Student: The target is a bacterial type II toxin-antitoxin system toxin of the RelE/ParE family: MTGSMQIAFLETAQGELDGAIEYYNRERHSLGDEFLIEVLRALDRIAAFPEAWPQFSTRTRRCLLKRFPYGIIYQYSGNSILVIAVAHLHRKPDYWKRRHRV

The starting binder is a nanobody, numbered sequentially along its chain: QVQLAETGGGLVQPGGARTLSCAASESISNLQQQGWYRQAPGKPRELVAEIFPLDSIDYGDSLKGRFTISRDNAANTVNLQMNNLAPEDTALYYCNAMRIRGGILTFYWGQGTQVTVSS

Modelled complex:
Amino acid sequence: MTGSMQIAFLETAQGELDGAIEYYNRERHSLGDEFLIEVLRALDRIAAFPEAWPQFSTRTRRCLLKRFPYGIIYQYSGNSILVIAVAHLHRKPDYWKRRHRV
Amino acid sequence: QVQLAETGGGLVQPGGARTLSCAASESISNLQQQGWYRQAPGKPRELVAEIFPLDSIDYGDSLKGRFTISRDNAANTVNLQMNNLAPEDTALYYCNAMRIRGGILTFYWGQGTQVTVSS
Repeated sequence: MTGSMQIAFLETAQGELDGAIEYYNRERHSLGDEFLIEVLRALDRIAAFPEAWPQFSTRTRRCLLKRFPYGIIYQYSGNSILVIAVAHLHRKPDYWKRRHRV
Repeated sequence: QVQLAETGGGLVQPGGARTLSCAASESISNLQQQGWYRQAPGKPRELVAEIFPLDSIDYGDSLKGRFTISRDNAANTVNLQMNNLAPEDTALYYCNAMRIRGGILTFYWGQGTQVTVSS
């Protein structure tokens, strides 16, 4: 099978990703790189199996990272994925819900 | 657009070995991930192996120890060495890759190469 699939981030989700990388790099050398690799790993699995993760709301699913207390909240429609949040698990579970309407 | 081309498939006897190669239309150093998935008839697609930045490597749960993924920067390929093949390994093997550009991740898939292990 040939073709492509695109994953885009909402601006706020991109900010959460960038902020987490920056935070972990301040905590320990190269830890932010490890966080990014875990995010890329999760995104690869989401692209390969976009419906394999549990629904988290009517239109979102959540993929948890293994090594960090974060989840990737995303929407899947047709041939594309939109990341709604890169959410720390200690935040309120639905703080991002207004985003998914955009 | 990144094009991916798999080679190395074919018929192999049980216990045999085979190396698959995935060539990319641009430098593999520009890709954030390359890997291999497979799909047997009537079964869901499954992860075989993949490489992320800093040479972080994942293998499918049931495939550890028999399969090895590696980069060949000189040939601009990502290779999958498969050993001790069994009929259960019969599948269409797909190369994939991830590229980030302008805040957009794009996943690319090759056409696949068939590996058939005789029973």

Where do they meet?

Tutor: The nanobody's CDR3 runs along the target's N-terminal strand, while CDR2 and nearby residues cover a helical face bearing target I37, L40, R41, D44 and R45. All structures and outcomes here are computed, so real binding may differ.

Student: Does a mutant with L54→V and L105→D outperform the starting design?

Tutor: No, it is predicted to do far worse. Binder L54 in CDR2 touches target D33 and I37, and L105 in CDR3 pairs its backbone with target I7 and rests against F9. The mutant has no reliable placement. A charge beside those hydrophobic residues may be costly, but the two substitutions cannot be separated.

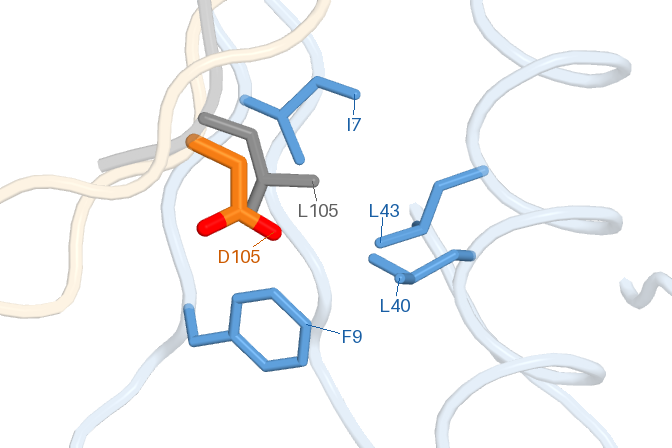
L105→D near target I7, F9, L40 and L43, with the old side chain gray, the new one orange and target residues blue. Dashes in these pictures mark polar contacts in a single prediction; the text counts only contacts that most of the models share.

Student: What would you expect Y108→F to do to binding?

Tutor: Probably nothing. Either ring at this CDR3 position lies against target S4, so the hydroxyl seems dispensable.

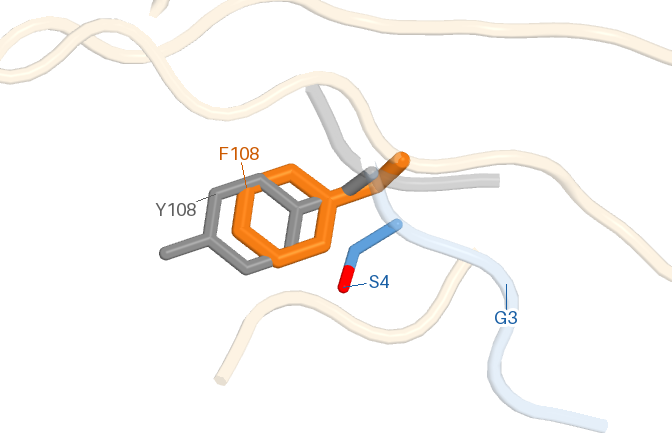
Y108→F beside target G3 and S4.

Student: If I introduce T106→L, does binding go down?

Tutor: No, it is predicted to hold steady. Both side chains touch target Q6. Binder F107 gains contact with target M5, while binder W109 loses its backbone hydrogen bond to target G3.

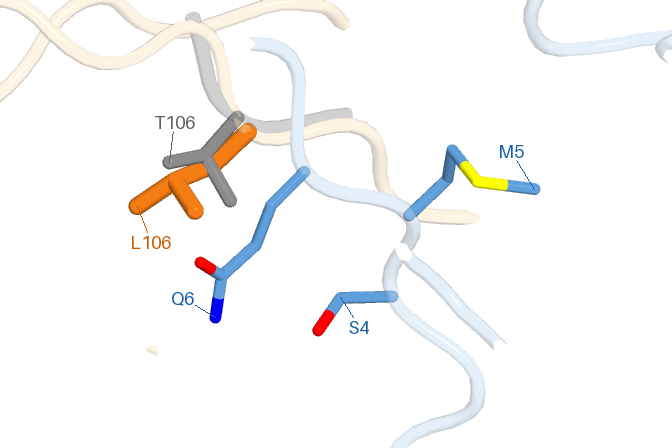
T106→L with target S4, M5 and Q6.

Student: Say we put D58→Y into CDR2. Gain, loss or no real change?

Tutor: A predicted loss. Binder D58 forms salt bridges with target R41 and R45, which a neutral tyrosine cannot do. It touches target I37 instead, the binder shifts, and framework Y37 loses target D44, A48 and F49.

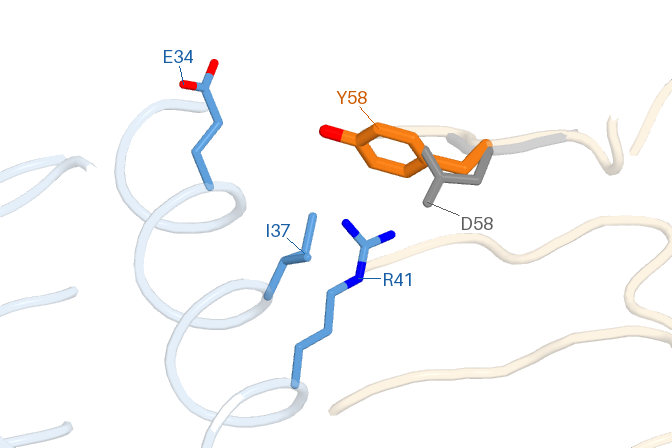
D58→Y near target E34, I37 and R41, with the old binder laid onto the new pose.

Student: Is the Q33→R mutant expected to keep, gain or lose binding?

Tutor: It is likely to keep it. In CDR1, a hydrogen bond to target D44 becomes a salt bridge. Binder Y37 again loses target D44, A48 and F49, which may cancel any benefit.

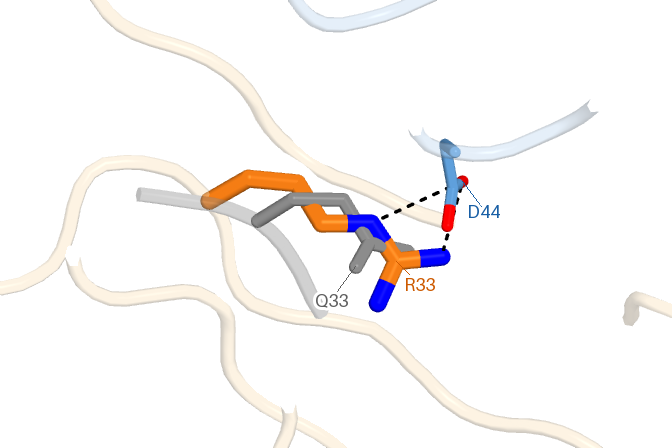
Q33→R beside target D44.

Student: Compared with the best design so far, does L54→G with D58→N improve binding?

Tutor: No, predicted binding is on a par. G54 gives up target D33 and I37, and N58 loses both salt bridges, only brushing target R41. New contacts may compensate: binder E50 pairs with target R41, and binder G103 makes a backbone hydrogen bond to target F9.

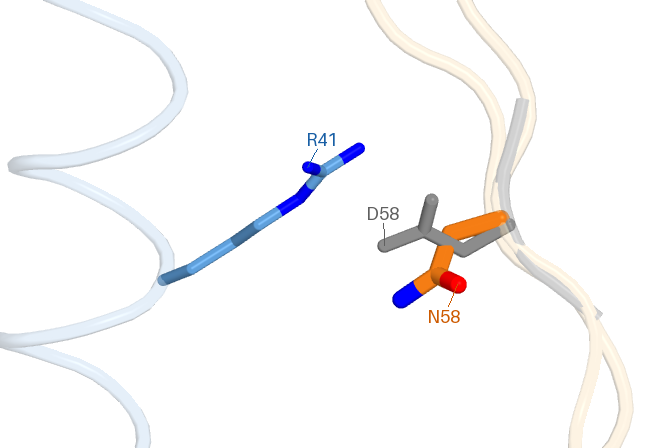
D58→N near target R41, with the old binder laid onto the new pose.

Student: Does I104→L outperform the best design so far?

Tutor: No, they are predicted to perform alike. This CDR3 residue keeps target Q6 and also reaches A8, to no evident advantage.

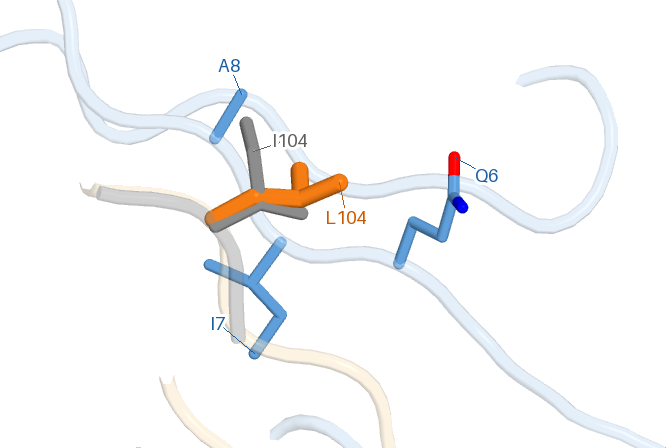
I104→L with target Q6, I7 and A8.

Student: What should E50→Y with F107→S do to binding?

Tutor: Probably weaken it. Binder E50 in CDR2 forms a salt bridge with target R45. Binder F107 pairs its backbone with target M5 and sets its ring among I7, L43, D44 and A47. Neither replacement holds a lasting contact, and the binder sits differently. Losing a ring that links strand and helix is a plausible cause, though not an isolated one.

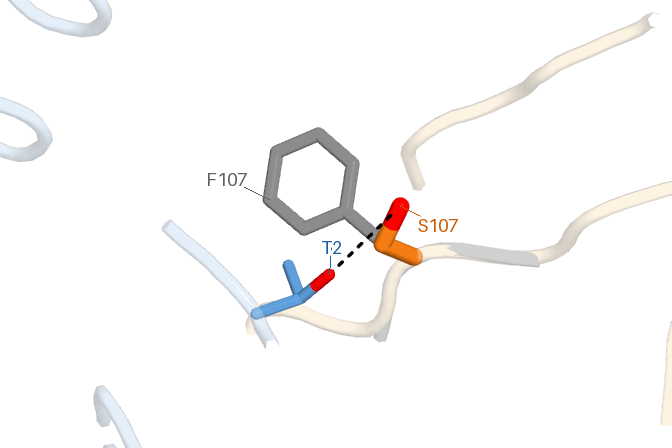
F107→S near target T2, with the old binder laid onto the new pose.

Student: If I introduce L54→F, does binding drop?

Tutor: No, it is expected to stay level. The ring touches target D33 and I37 just as leucine does, so extra bulk appears to add little.

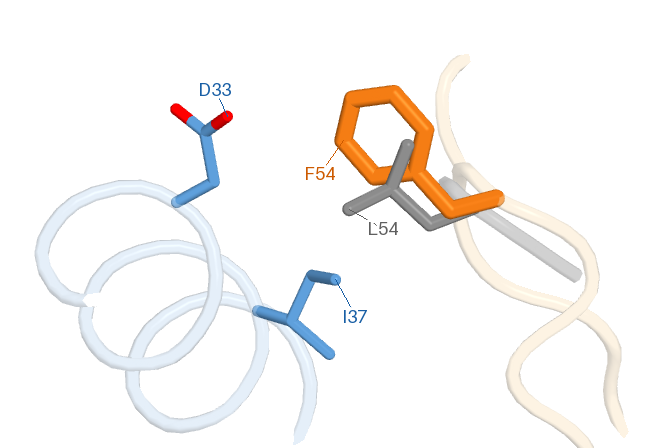
L54→F beside target D33 and I37.

Student: Say we make F52→Y. Gain, loss or no real change?

Tutor: A predicted gain. This CDR2 ring stays against target I37, L40 and R41, gives up D44, and adds a hydrogen bond to target R45. Tyrosine plausibly suits a spot where a hydrophobic patch meets charged side chains. The mutant becomes the best design so far.

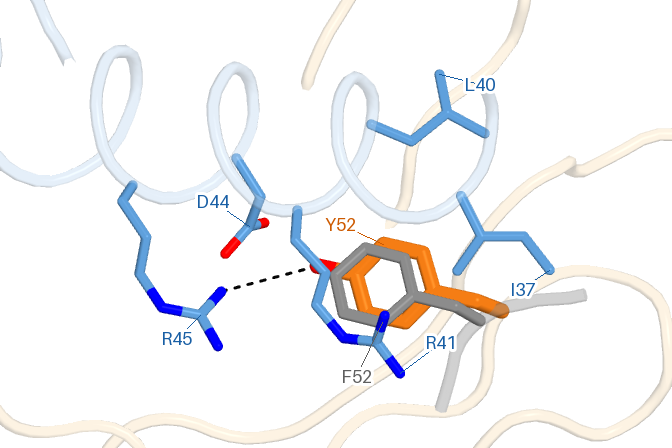
F52→Y among target I37, L40, R41, D44 and R45.

Student: From there, would Y52→F with D58→N keep, gain or lose binding?

Tutor: It is likely to lose binding. Both positions let go of target R45, and the binder shifts, leaving F52 on target D33 and I37, and N58 just grazing I37. An earlier mutant carrying both F52 and N58 matched the start, so undoing the tyrosine's gain may explain much of this. We keep Y52 and D58.

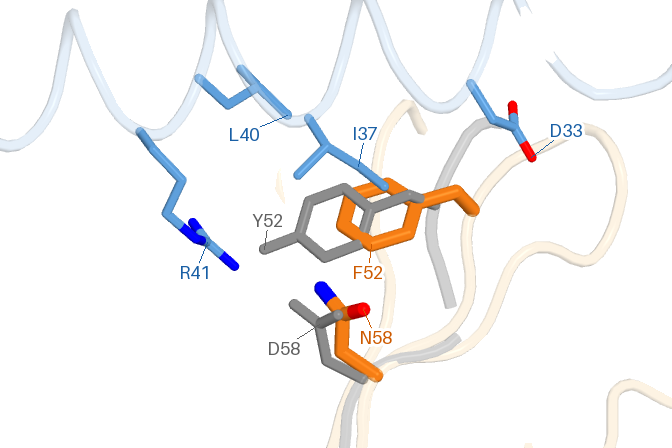
Y52→F and D58→N near target D33, I37, L40 and R41, with the old binder laid onto the new pose.

Student: Does M98→L improve on the best design so far?

Tutor: Yes, predicted binding improves, although the contacts do not explain why. This CDR3 residue goes from resting on target L40 to scarcely reaching it. Binder I104 picks up target A8, but binder E50 loses its salt bridge to target R45. L98 is carried forward alongside Y52.

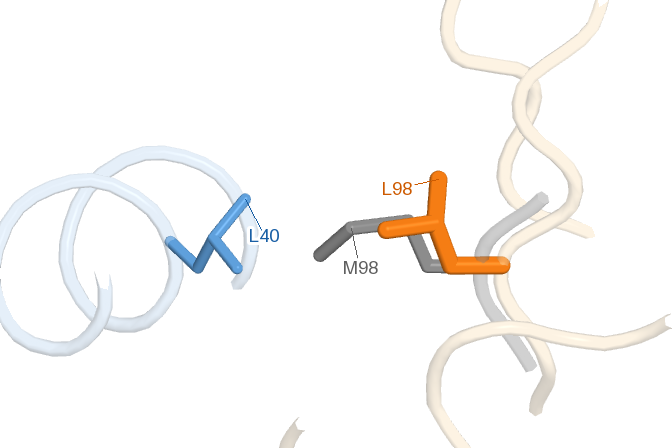
M98→L beside target L40.

Student: Does Y52→W with F107→L outperform that design?

Tutor: No, it is predicted to fall far short. Y52's hydrogen bond to target R45 and F107's fit between strand and helix give way to a complex with no dependable arrangement. Tryptophan may be too large, leucine too small, or both.

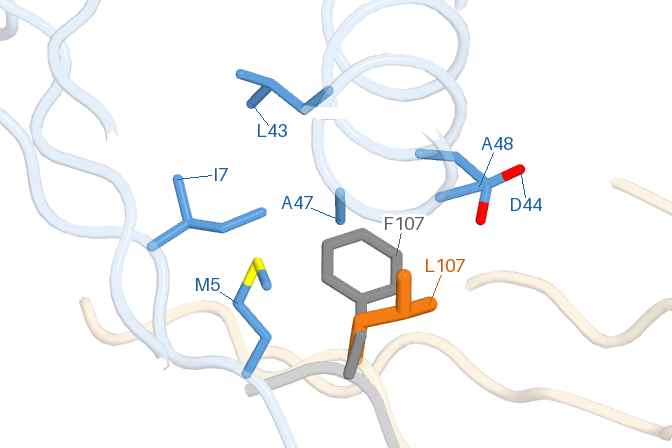
F107→L among target M5, I7, L43, D44, A47 and A48.

Student: What would you expect from L98→Y?

Tutor: Probably much weaker binding. Leucine only skims target L40, yet with tyrosine the binder has no credible placement. Since methionine and leucine both fit, there may be too little room for a bulky ring.

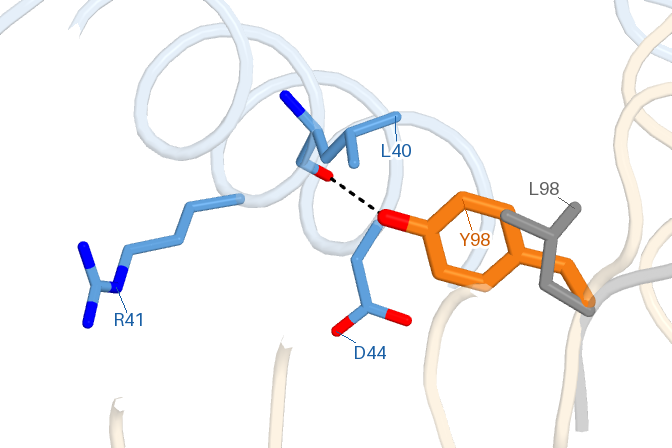
L98→Y near target L40, R41 and D44.

Student: If I introduce L105→P, does binding go down?

Tutor: Yes, it is predicted to drop sharply. Proline keeps a backbone hydrogen bond with target I7 and touches its side chain, but loses F9, while binder I104 loses target Q6 and A8. Proline is rigid and lacks a backbone NH, so it probably distorts the pairing along this strand.

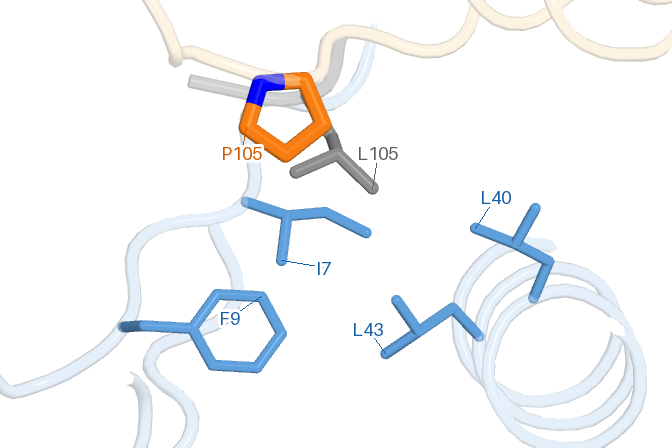
P105 replacing leucine near target I7, F9, L40 and L43.

Student: Say we combine L54→I and I104→L. Gain, loss or no real change?

Tutor: No real change is predicted. Position 54 trades target D33 for I37, and position 104 keeps target Q6 and A8. Both seem indifferent to these similar side chains, and neither substitution is kept.

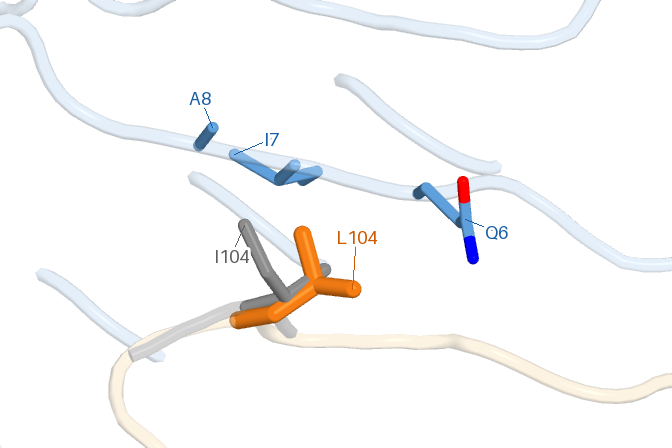
I104→L alongside target Q6, I7 and A8.

Student: Would L105→M with Y108→I keep, gain or lose binding?

Tutor: It is likely to lose a great deal. Methionine keeps the backbone bond and target F9, and adds side-chain contact with I7 and L43. But I108 only grazes target G3 and S4, where tyrosine lay against S4, and binder I104 loses target A8. Phenylalanine was tolerated at 108, so the missing ring may matter, though methionine could also be responsible.

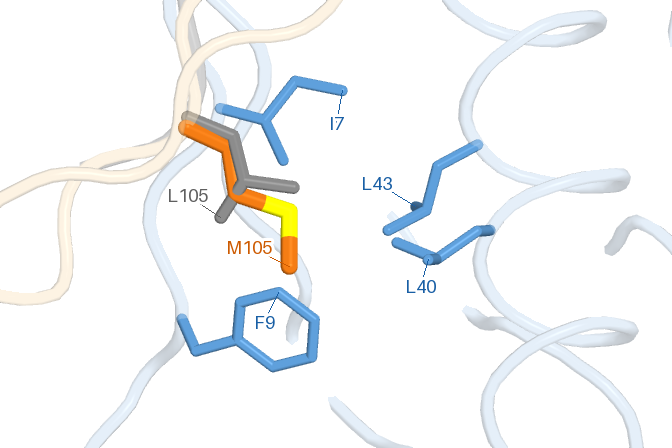
L105→M near target I7, F9, L40 and L43.

Student: Compared with the best design so far, does D58→E with L105→Y improve binding?

Tutor: Yes, predicted binding improves. The longer E58 keeps the salt bridges to target R41 and R45 and also lies against R41. Y105 retains the backbone bond and spreads over target I7, F9, L40 and L43, while binder Y52 gives up L40. Both changes look chemically suitable, but neither can take the credit alone. Both are kept.

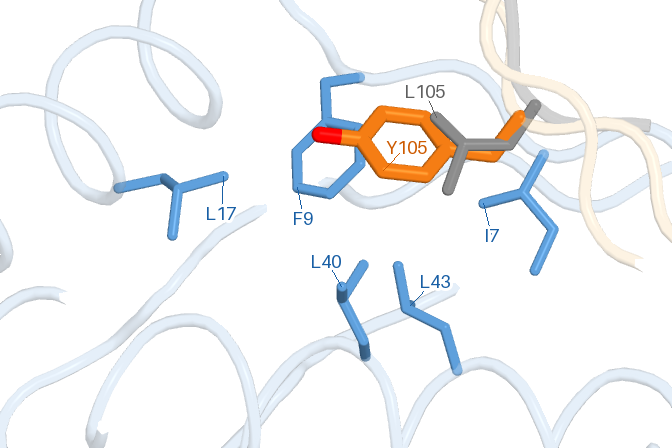
L105→Y among target I7, F9, L17, L40 and L43.

Student: Which design is best overall?

Tutor: That last mutant, carrying F52→Y, D58→E, M98→L and L105→Y. It is predicted to bind far better than the start, with a confidently modelled interface: QVQLAETGGGLVQPGGARTLSCAASESISNLQQQGWYRQAPGKPRELVAEIYPLDSIEYGDSLKGRFTISRDNAANTVNLQMNNLAPEDTALYYCNALRIRGGIYTFYWGQGTQVTVSS

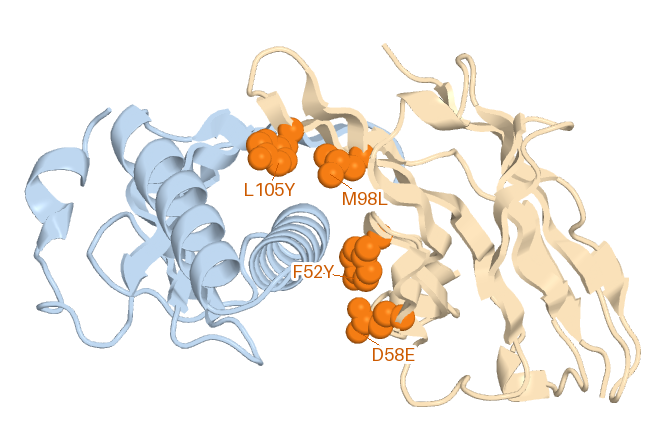
The final complex, with the target pale blue, the binder pale orange and side chains that differ from the start as orange spheres.

Student: So what does this target want from a binder?

Tutor: The predictions favor backbone pairing with the target's N-terminal strand, from binder 105, 107 and 109 to target I7, M5 and G3. The best design adds tyrosine at 105 and phenylalanine at 107, spanning the hydrophobic surface between strand and helix.

On the helix, they favor tyrosine at binder 52, covering target I37 and R41 while hydrogen-bonding to R45, and an acid at 58 facing both arginines, although one mutant manages without it. Binder Q33, Y37 and N96 supply hydrogen bonds to target D44. Leucine is preferred at binder 98, while 54, 104 and 106 appear more forgiving.

They argue against tyrosine at binder 58 or 98 and proline at 105. With less certainty, because these come in paired substitutions, they also disfavor aspartate at 105, tryptophan at 52, and removing the ring at 107 or 108.